The target was a 2,4'-dihydroxyacetophenone dioxygenase family protein from Streptomyces.

Target sequence: MSSAQGPVIPETALVPPEIAVAAVPEDDRVWVPQASGVWFRPLMFNTVTGQWCNLLKVTRAGIVSRHRHPGAVFGYVLKGKWYYYEHEWVAEAGHFVYEPPGEIHTLAVPEDCPEMITFFNISGAMAYVDETGVQTGYEDTFTKISMCRDHYRRNGLGASYVEQFIR

Starting minibinder sequence: RRISDMSPEERERYAEENAERMTPMDRSLYYLYKAEGEAGKKLSPEEQELFALIQELILESLMDQQ

The predicted pose of the binder on its target:
Amino acid sequence: MSSAQGPVIPETALVPPEIAVAAVPEDDRVWVPQASGVWFRPLMFNTVTGQWCNLLKVTRAGIVSRHRHPGAVFGYVLKGKWYYYEHEWVAEAGHFVYEPPGEIHTLAVPEDCPEMITFFNISGAMAYVDETGVQTGYEDTFTKISMCRDHYRRNGLGASYVEQFIR
Amino acid sequence: RRISDMSPEERERYAEENAERMTPMDRSLYYLYKAEGEAGKKLSPEEQELFALIQELILESLMDQQ
Repeated sequence: MSSAQGPVIPETALVPPEIAVAAVPEDDRVWVPQASGVWFRPLMFNTVTGQWCNLLKVTRAGIVSRHRHPGAVFGYVLKGKWYYYEHEWVAEAGHFVYEPPGEIHTLAVPEDCPEMITFFNISGAMAYVDETGVQTGYEDTFTKISMCRDHYRRNGLGASYVEQFIR
Repeated sequence: RRISDMSPEERERYAEENAERMTPMDRSLYYLYKAEGEAGKKLSPEEQELFALIQELILESLMDQQ
């Protein structure tokens, strides 16, 4: 008996489970405080690549952060608008944004925008910088997982709630 | 006690004593324009006012957690 078989496809037990969730959560406890007037909602943390996805929600005007990201960032605006001081464009609801690695961005929300919500897929890390570009803070997939555990432990969802988003 | 009741010196000390409790984003933002004179030289009056309000919100958030 001869069989011209191709390579064996791995069993489903080796494939990480899919994620399909309502991006904007119905349970407000899912939003994790990232800063004053700023929350994130986790969607996926890839602990092998360091890539992560979340929604960012901002409910105040003005500068949100000044940062550099060593990897690429992809965004899709669900609600509202925002801009970078360094660029001429404004990201508005329905816009796709590609951010190449390495640039310093000063993210701001205009005063006429009471709330913005944007999906971000982030590779590598977020390095917060001062006005001269010197690093003053740092976040990555692992620090963001820790923020989720701490928040969900304190708010009653339980520290393990974030594990459904970890791959 | 409210942040608005503190002197500038009291607010600075409170921020320094509690900087470890700030998120990385808030800590970076709070100190983005470190010197009062430096901030005034680079920001418009409207931007300075908004930035001061953001700094106050950050400190109020820390007080509310205690």

All structures and effects on binding described here were computed predictions, not laboratory measurements.

Step 1. L29→Y was notable for greatly impairing predicted binding relative to the starting design. In the binder's second helix, L29 had rested against target I63, whereas the tyrosine variant could not be placed reliably on the target. The site may have lacked room for an aromatic ring. The starting design remained the current lead.

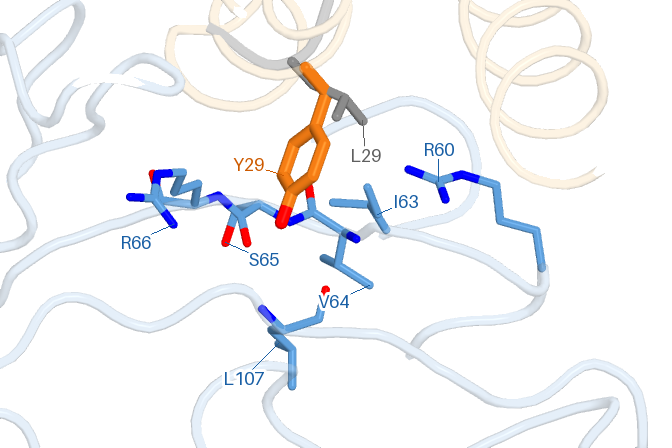
L29→Y overlaid on the earlier pose near target I63, V64 and R66, with the old side chain gray, the new one orange and target residues blue. In every panel, a dashed line is a polar contact in that particular model; some don't hold up in repeat predictions, and the text doesn't count them.

Step 2. The sequence containing L50→V and I58→F was predicted to bind far more loosely. Both positions lay in the binder's fourth helix, where L50 had met target G62 and I58 had grazed target S36. No dependable complex emerged, and this step could not separate the effects of shortening one side chain and enlarging the other. Neither replacement was kept.

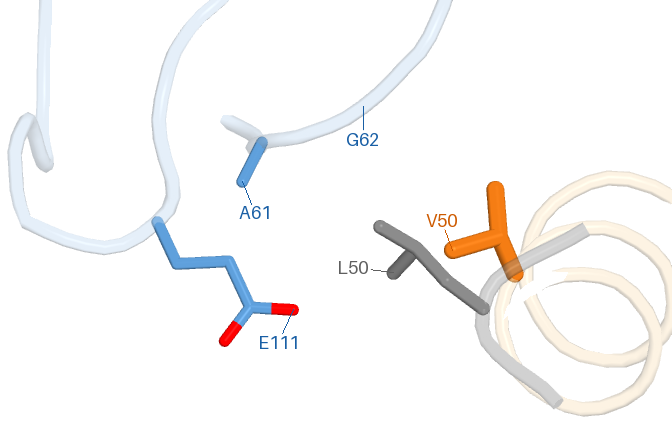
L50→V beside target A61, G62 and E111.

Step 3. In the I58→F variant, the modelled interaction was greatly weakened. This replacement alone made the docking uncertain, although the isoleucine had made only glancing contact with target S36. A rigid ring perhaps fitted poorly at this edge of the interface. It was dropped, and the effect of L50→V remained unknown.

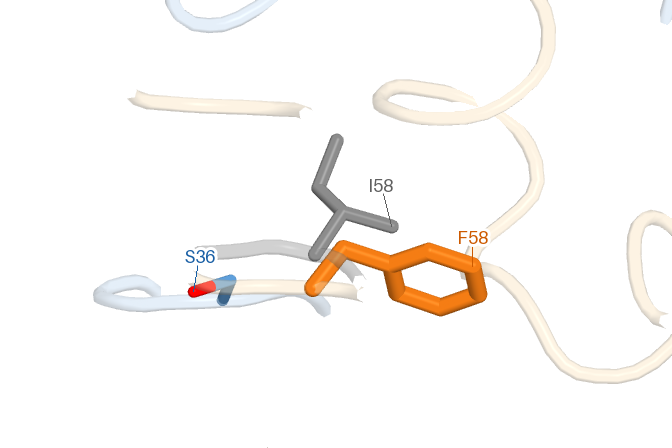
I58→F overlaid on the earlier pose near target S36.

Step 4. Basically, L29→V pushed predicted binding downward, and it was set aside. The valine still touched target I63 and added target V64. Binder D26 gained a hydrogen bond to target S36, and binder A35 reached target E131. However, binder S28 lost its hydrogen bond to target T136, while binder L32 and Y33 parted from target D130 and E131, respectively. The shorter side chain probably changed how the helix sat. Together with step 1, this suggested a site matched to leucine's size and shape.

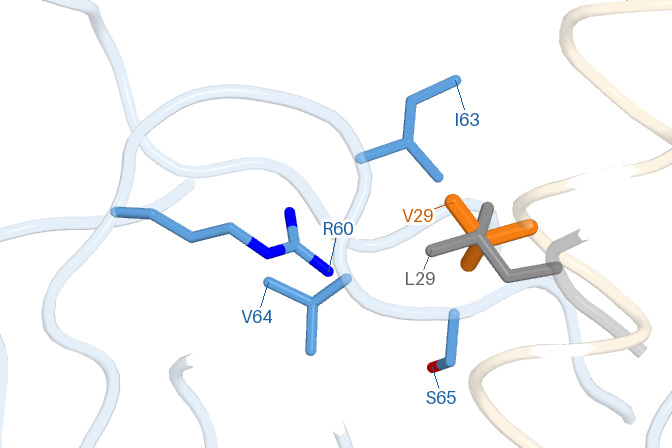
L29→V among target R60, I63, V64 and S65.

Step 5. In this binder, T23→V with I54→L sharply reduced expected binding. T23, just before the second helix, had hydrogen-bonded to the backbone of target Q34, and I54, in the fourth helix, had leaned on target R60 and G62. The variant had no trustworthy placement and was discarded. Either the lost hydroxyl or the altered branching could have been responsible.

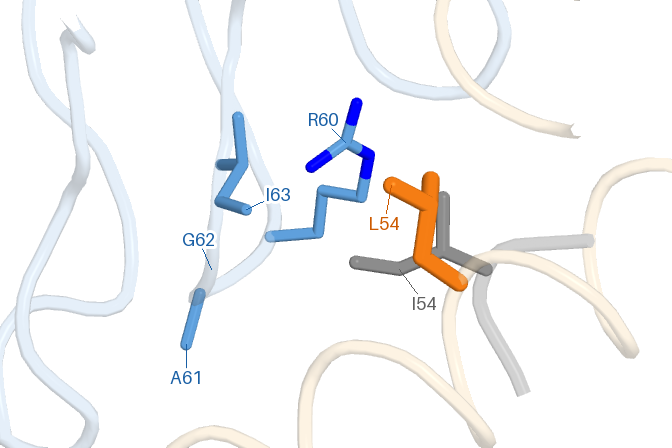
I54→L near target R60, A61, G62 and I63.

Step 6. D26→N with Y33→H was worth noting because the pair severely impaired computed binding. D26, in the second helix, had touched target A35 and hydrogen-bonded to the backbone of target S36. Y33, in the following loop, had lain against target I63 and E131. The variant's contacts could not be established. Removing the charge might have weakened the hydrogen bond, or the smaller ring might have covered less surface. Both replacements were dropped.

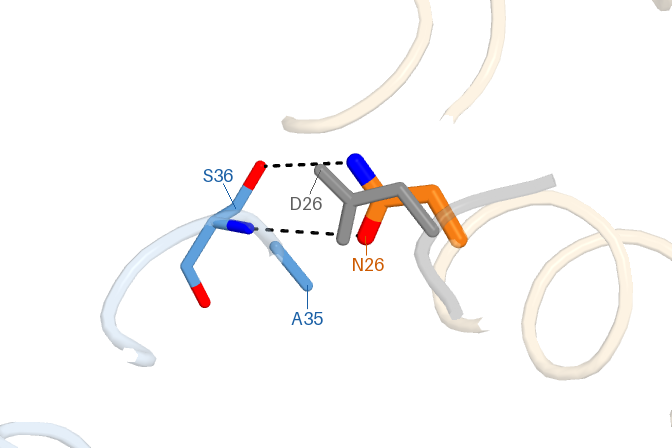
D26→N beside target A35 and S36.

Step 7. The sequence containing only T23→V bound far more loosely in the prediction, so the current lead stood. The binder again found no convincing position. Valine resembles threonine in shape but has a methyl in place of the hydroxyl, which suggested that the hydrogen bond to the backbone of target Q34 was an important anchor. Since this replacement sufficed for a large loss, step 5 established nothing about I54→L alone.

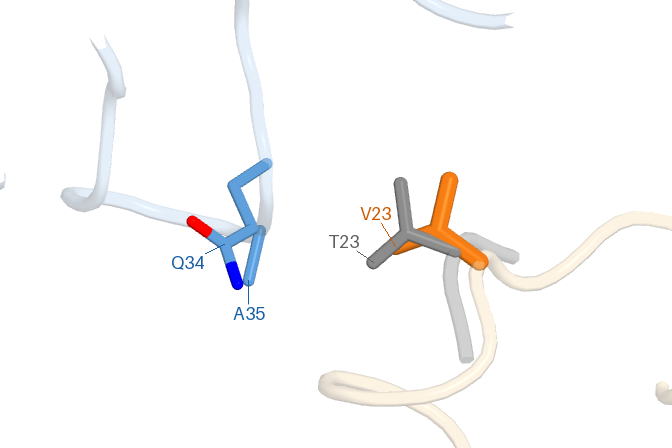
T23→V beside target Q34 and A35.

Step 8. In the E46→R variant, the predicted interaction was strengthened. E46, in the fourth helix, had made no lasting contact, but the arginine lay against target E111 and formed a salt bridge with it. Binder L57 also gained contact with target S36. A long, positive side chain plausibly suited its acidic neighbour better than a negative one had. This variant became the current lead.

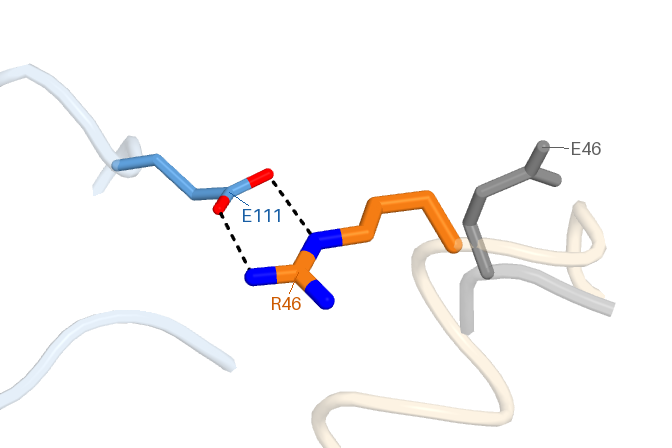
E46→R with target E111.

Step 9. Together, L57→M and S61→E pushed modelled binding upward. Both sat in the fourth helix. The methionine kept the leucine's contact with target S36, and where the serine had only brushed that residue, the glutamate settled against it and made a hydrogen bond. Its longer reach offered a possible explanation, though neither replacement was tested alone. Both joined R46 in the current lead.

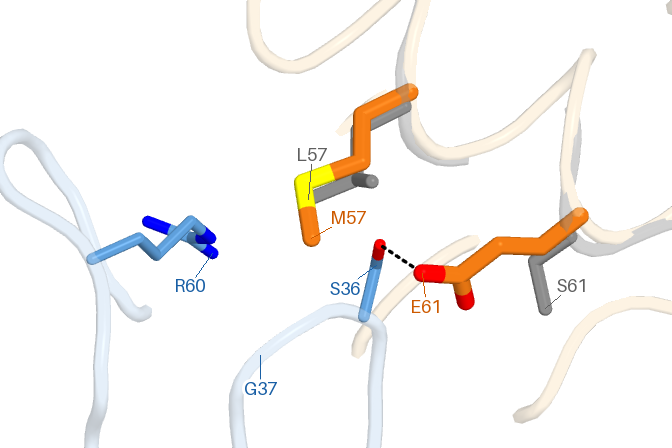
L57→M and S61→E near target S36, G37 and R60.

Step 10. In this binder, A35→S did not appreciably alter predicted binding. The alanine, in a binder loop, had no persistent partner, and the serine only skimmed target D130. The added hydroxyl apparently contributed little, and the replacement was not kept.

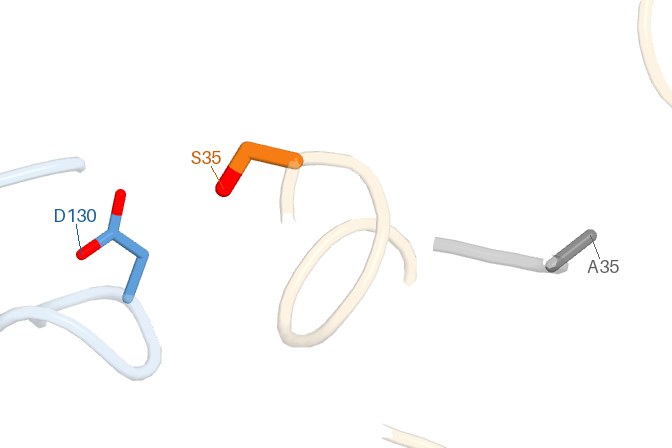
Binder A35→S near target D130, with the old binder overlaid on the new pose.

Step 11. S4→A with A35→S was of interest because it hardly moved expected binding. Neither binder loop position held a consistent target contact before or after, which probably explained the tolerance. The current lead was unchanged.

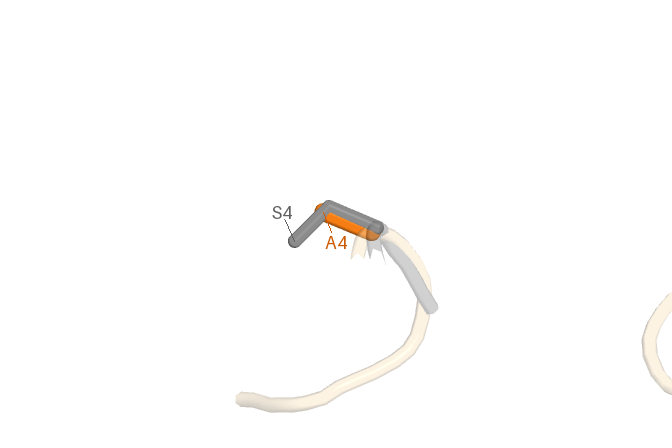
S4→A, with no target residue close enough to be drawn.

Step 12. The sequence containing Y33→V was computed to bind more loosely and was not retained. The tyrosine had spanned target I63 and E131, while the valine scarcely reached the former. Binder A39 also lost contact with target E131. New contacts from binder L32 to target E131 and from binder F51 to target I63 seemingly could not make up for the missing ring.

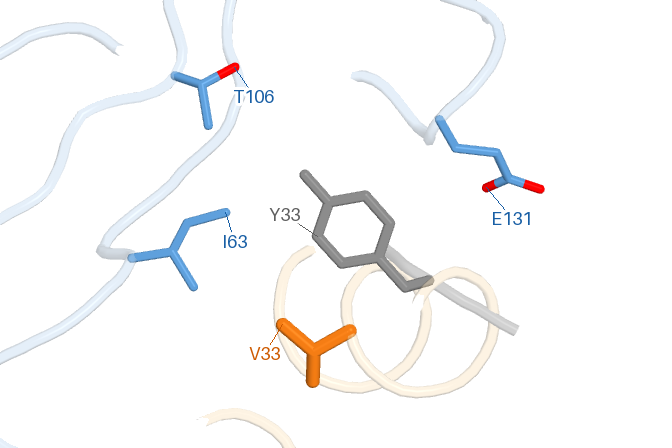
Y33→V near target I63, T106 and E131.

Step 13. In the variant with L59→Q and M63→K, the modelled interaction was greatly weakened. Neither original residue, both in the fourth helix, had engaged the target consistently, yet the variant could not be docked with confidence. The contacts did not explain this, although losing two hydrophobic side chains might have disturbed the binder's own fold. The pair was discarded.

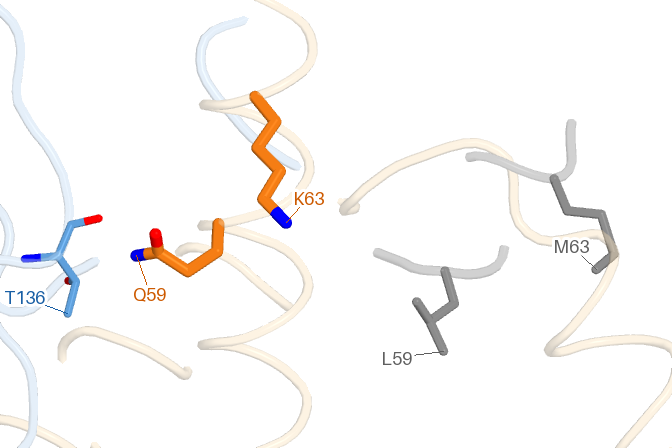
L59→Q and M63→K overlaid on the earlier pose, with target T136.

Step 14. Basically, A35→S with Q65→R pushed predicted binding neither up nor down. The binder's loop position and the one near the end of its fourth helix both remained without a regular target partner. Binder A39 lost its contact with target E131, suggesting that this contact mattered little. Neither replacement was carried forward.

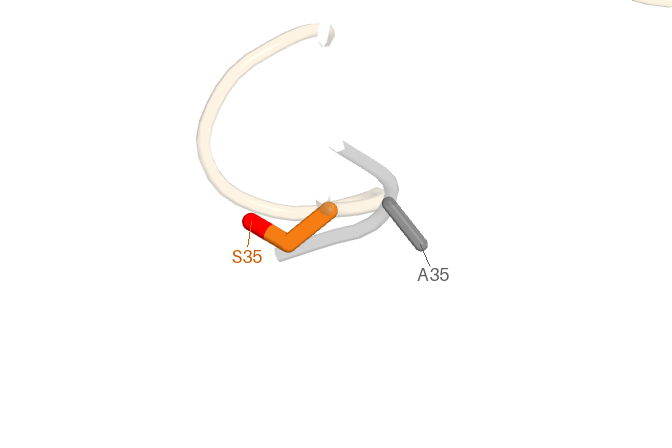
Binder A35→S, with no target residue near enough to be shown.

Step 15. In this binder, L50→F greatly reduced expected binding and was rejected. In the current lead, L50 had rested against target E111. The phenylalanine held no stable target contact, and binder I54, a helical turn away, separated from target G62. The bulkier ring may have kept the fourth helix from seating closely.

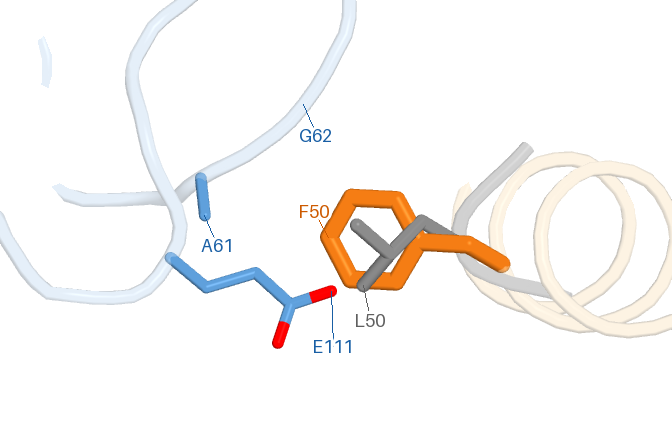
L50→F near target A61, G62 and E111.

Step 16. Y33→F was worth a look because it left predicted binding about the same. The phenylalanine preserved the contacts with target I63 and E131. Set beside the loss with valine, this implied that the aromatic ring mattered and its hydroxyl was dispensable. The current lead kept its tyrosine.

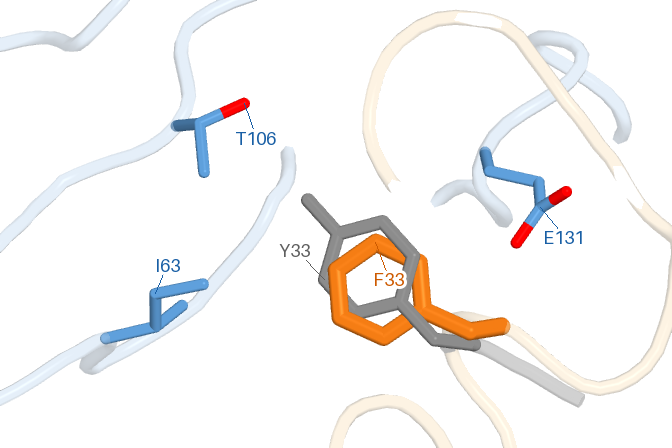
Y33→F near target I63, T106 and E131.

The best design overall came from step 9 and carried E46→R, L57→M and S61→E. It was predicted to bind far better than the starting design, with a confidently modelled interface.

Final sequence: RRISDMSPEERERYAEENAERMTPMDRSLYYLYKAEGEAGKKLSPREQELFALIQEMILEELMDQQ

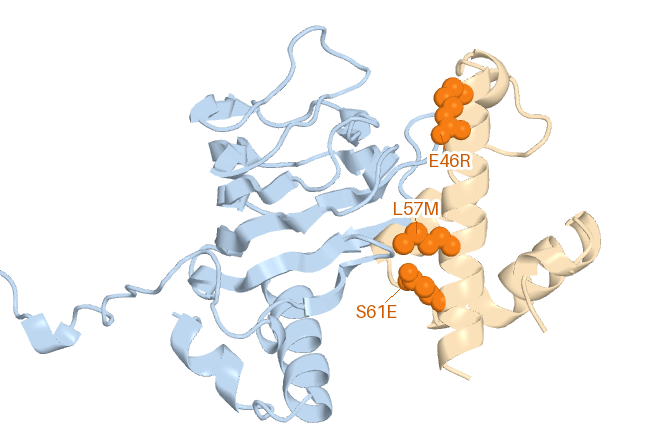
The final complex, with the target pale blue, the binder pale orange and the side chains from E46→R, L57→M and S61→E as orange spheres.

Against this target, the predictions favored keeping the binder's second helix and its flanking loops closely fitted to the target's strands. Binder P24 lay against target Y128 and E139, binder M25 against target Q34, A35, V38, S65 and Y128, and binder L32 against target R66 and D130. Binder D26 and S28 hydrogen-bonded to target S36 and T136, respectively. None of these was varied alone. Single replacements pointed to a hydroxyl-bearing threonine at binder position 23 for the backbone of target Q34, leucine at 29 against target I63, and tyrosine or phenylalanine at 33 across target I63 and E131.

Along the binder's fourth helix, the predictions favored a positive arginine at 46 and leucine at 50 beside target E111, plus methionine at 57 paired with glutamate at 61 beside target S36. Binder I54 supplied packing against target R60 and G62. The changes to avoid, by these predictions, were valine at binder positions 23, 29 or 33, tyrosine at 29, phenylalanine at 50 or 58, and the combined polar replacements at 59 and 63.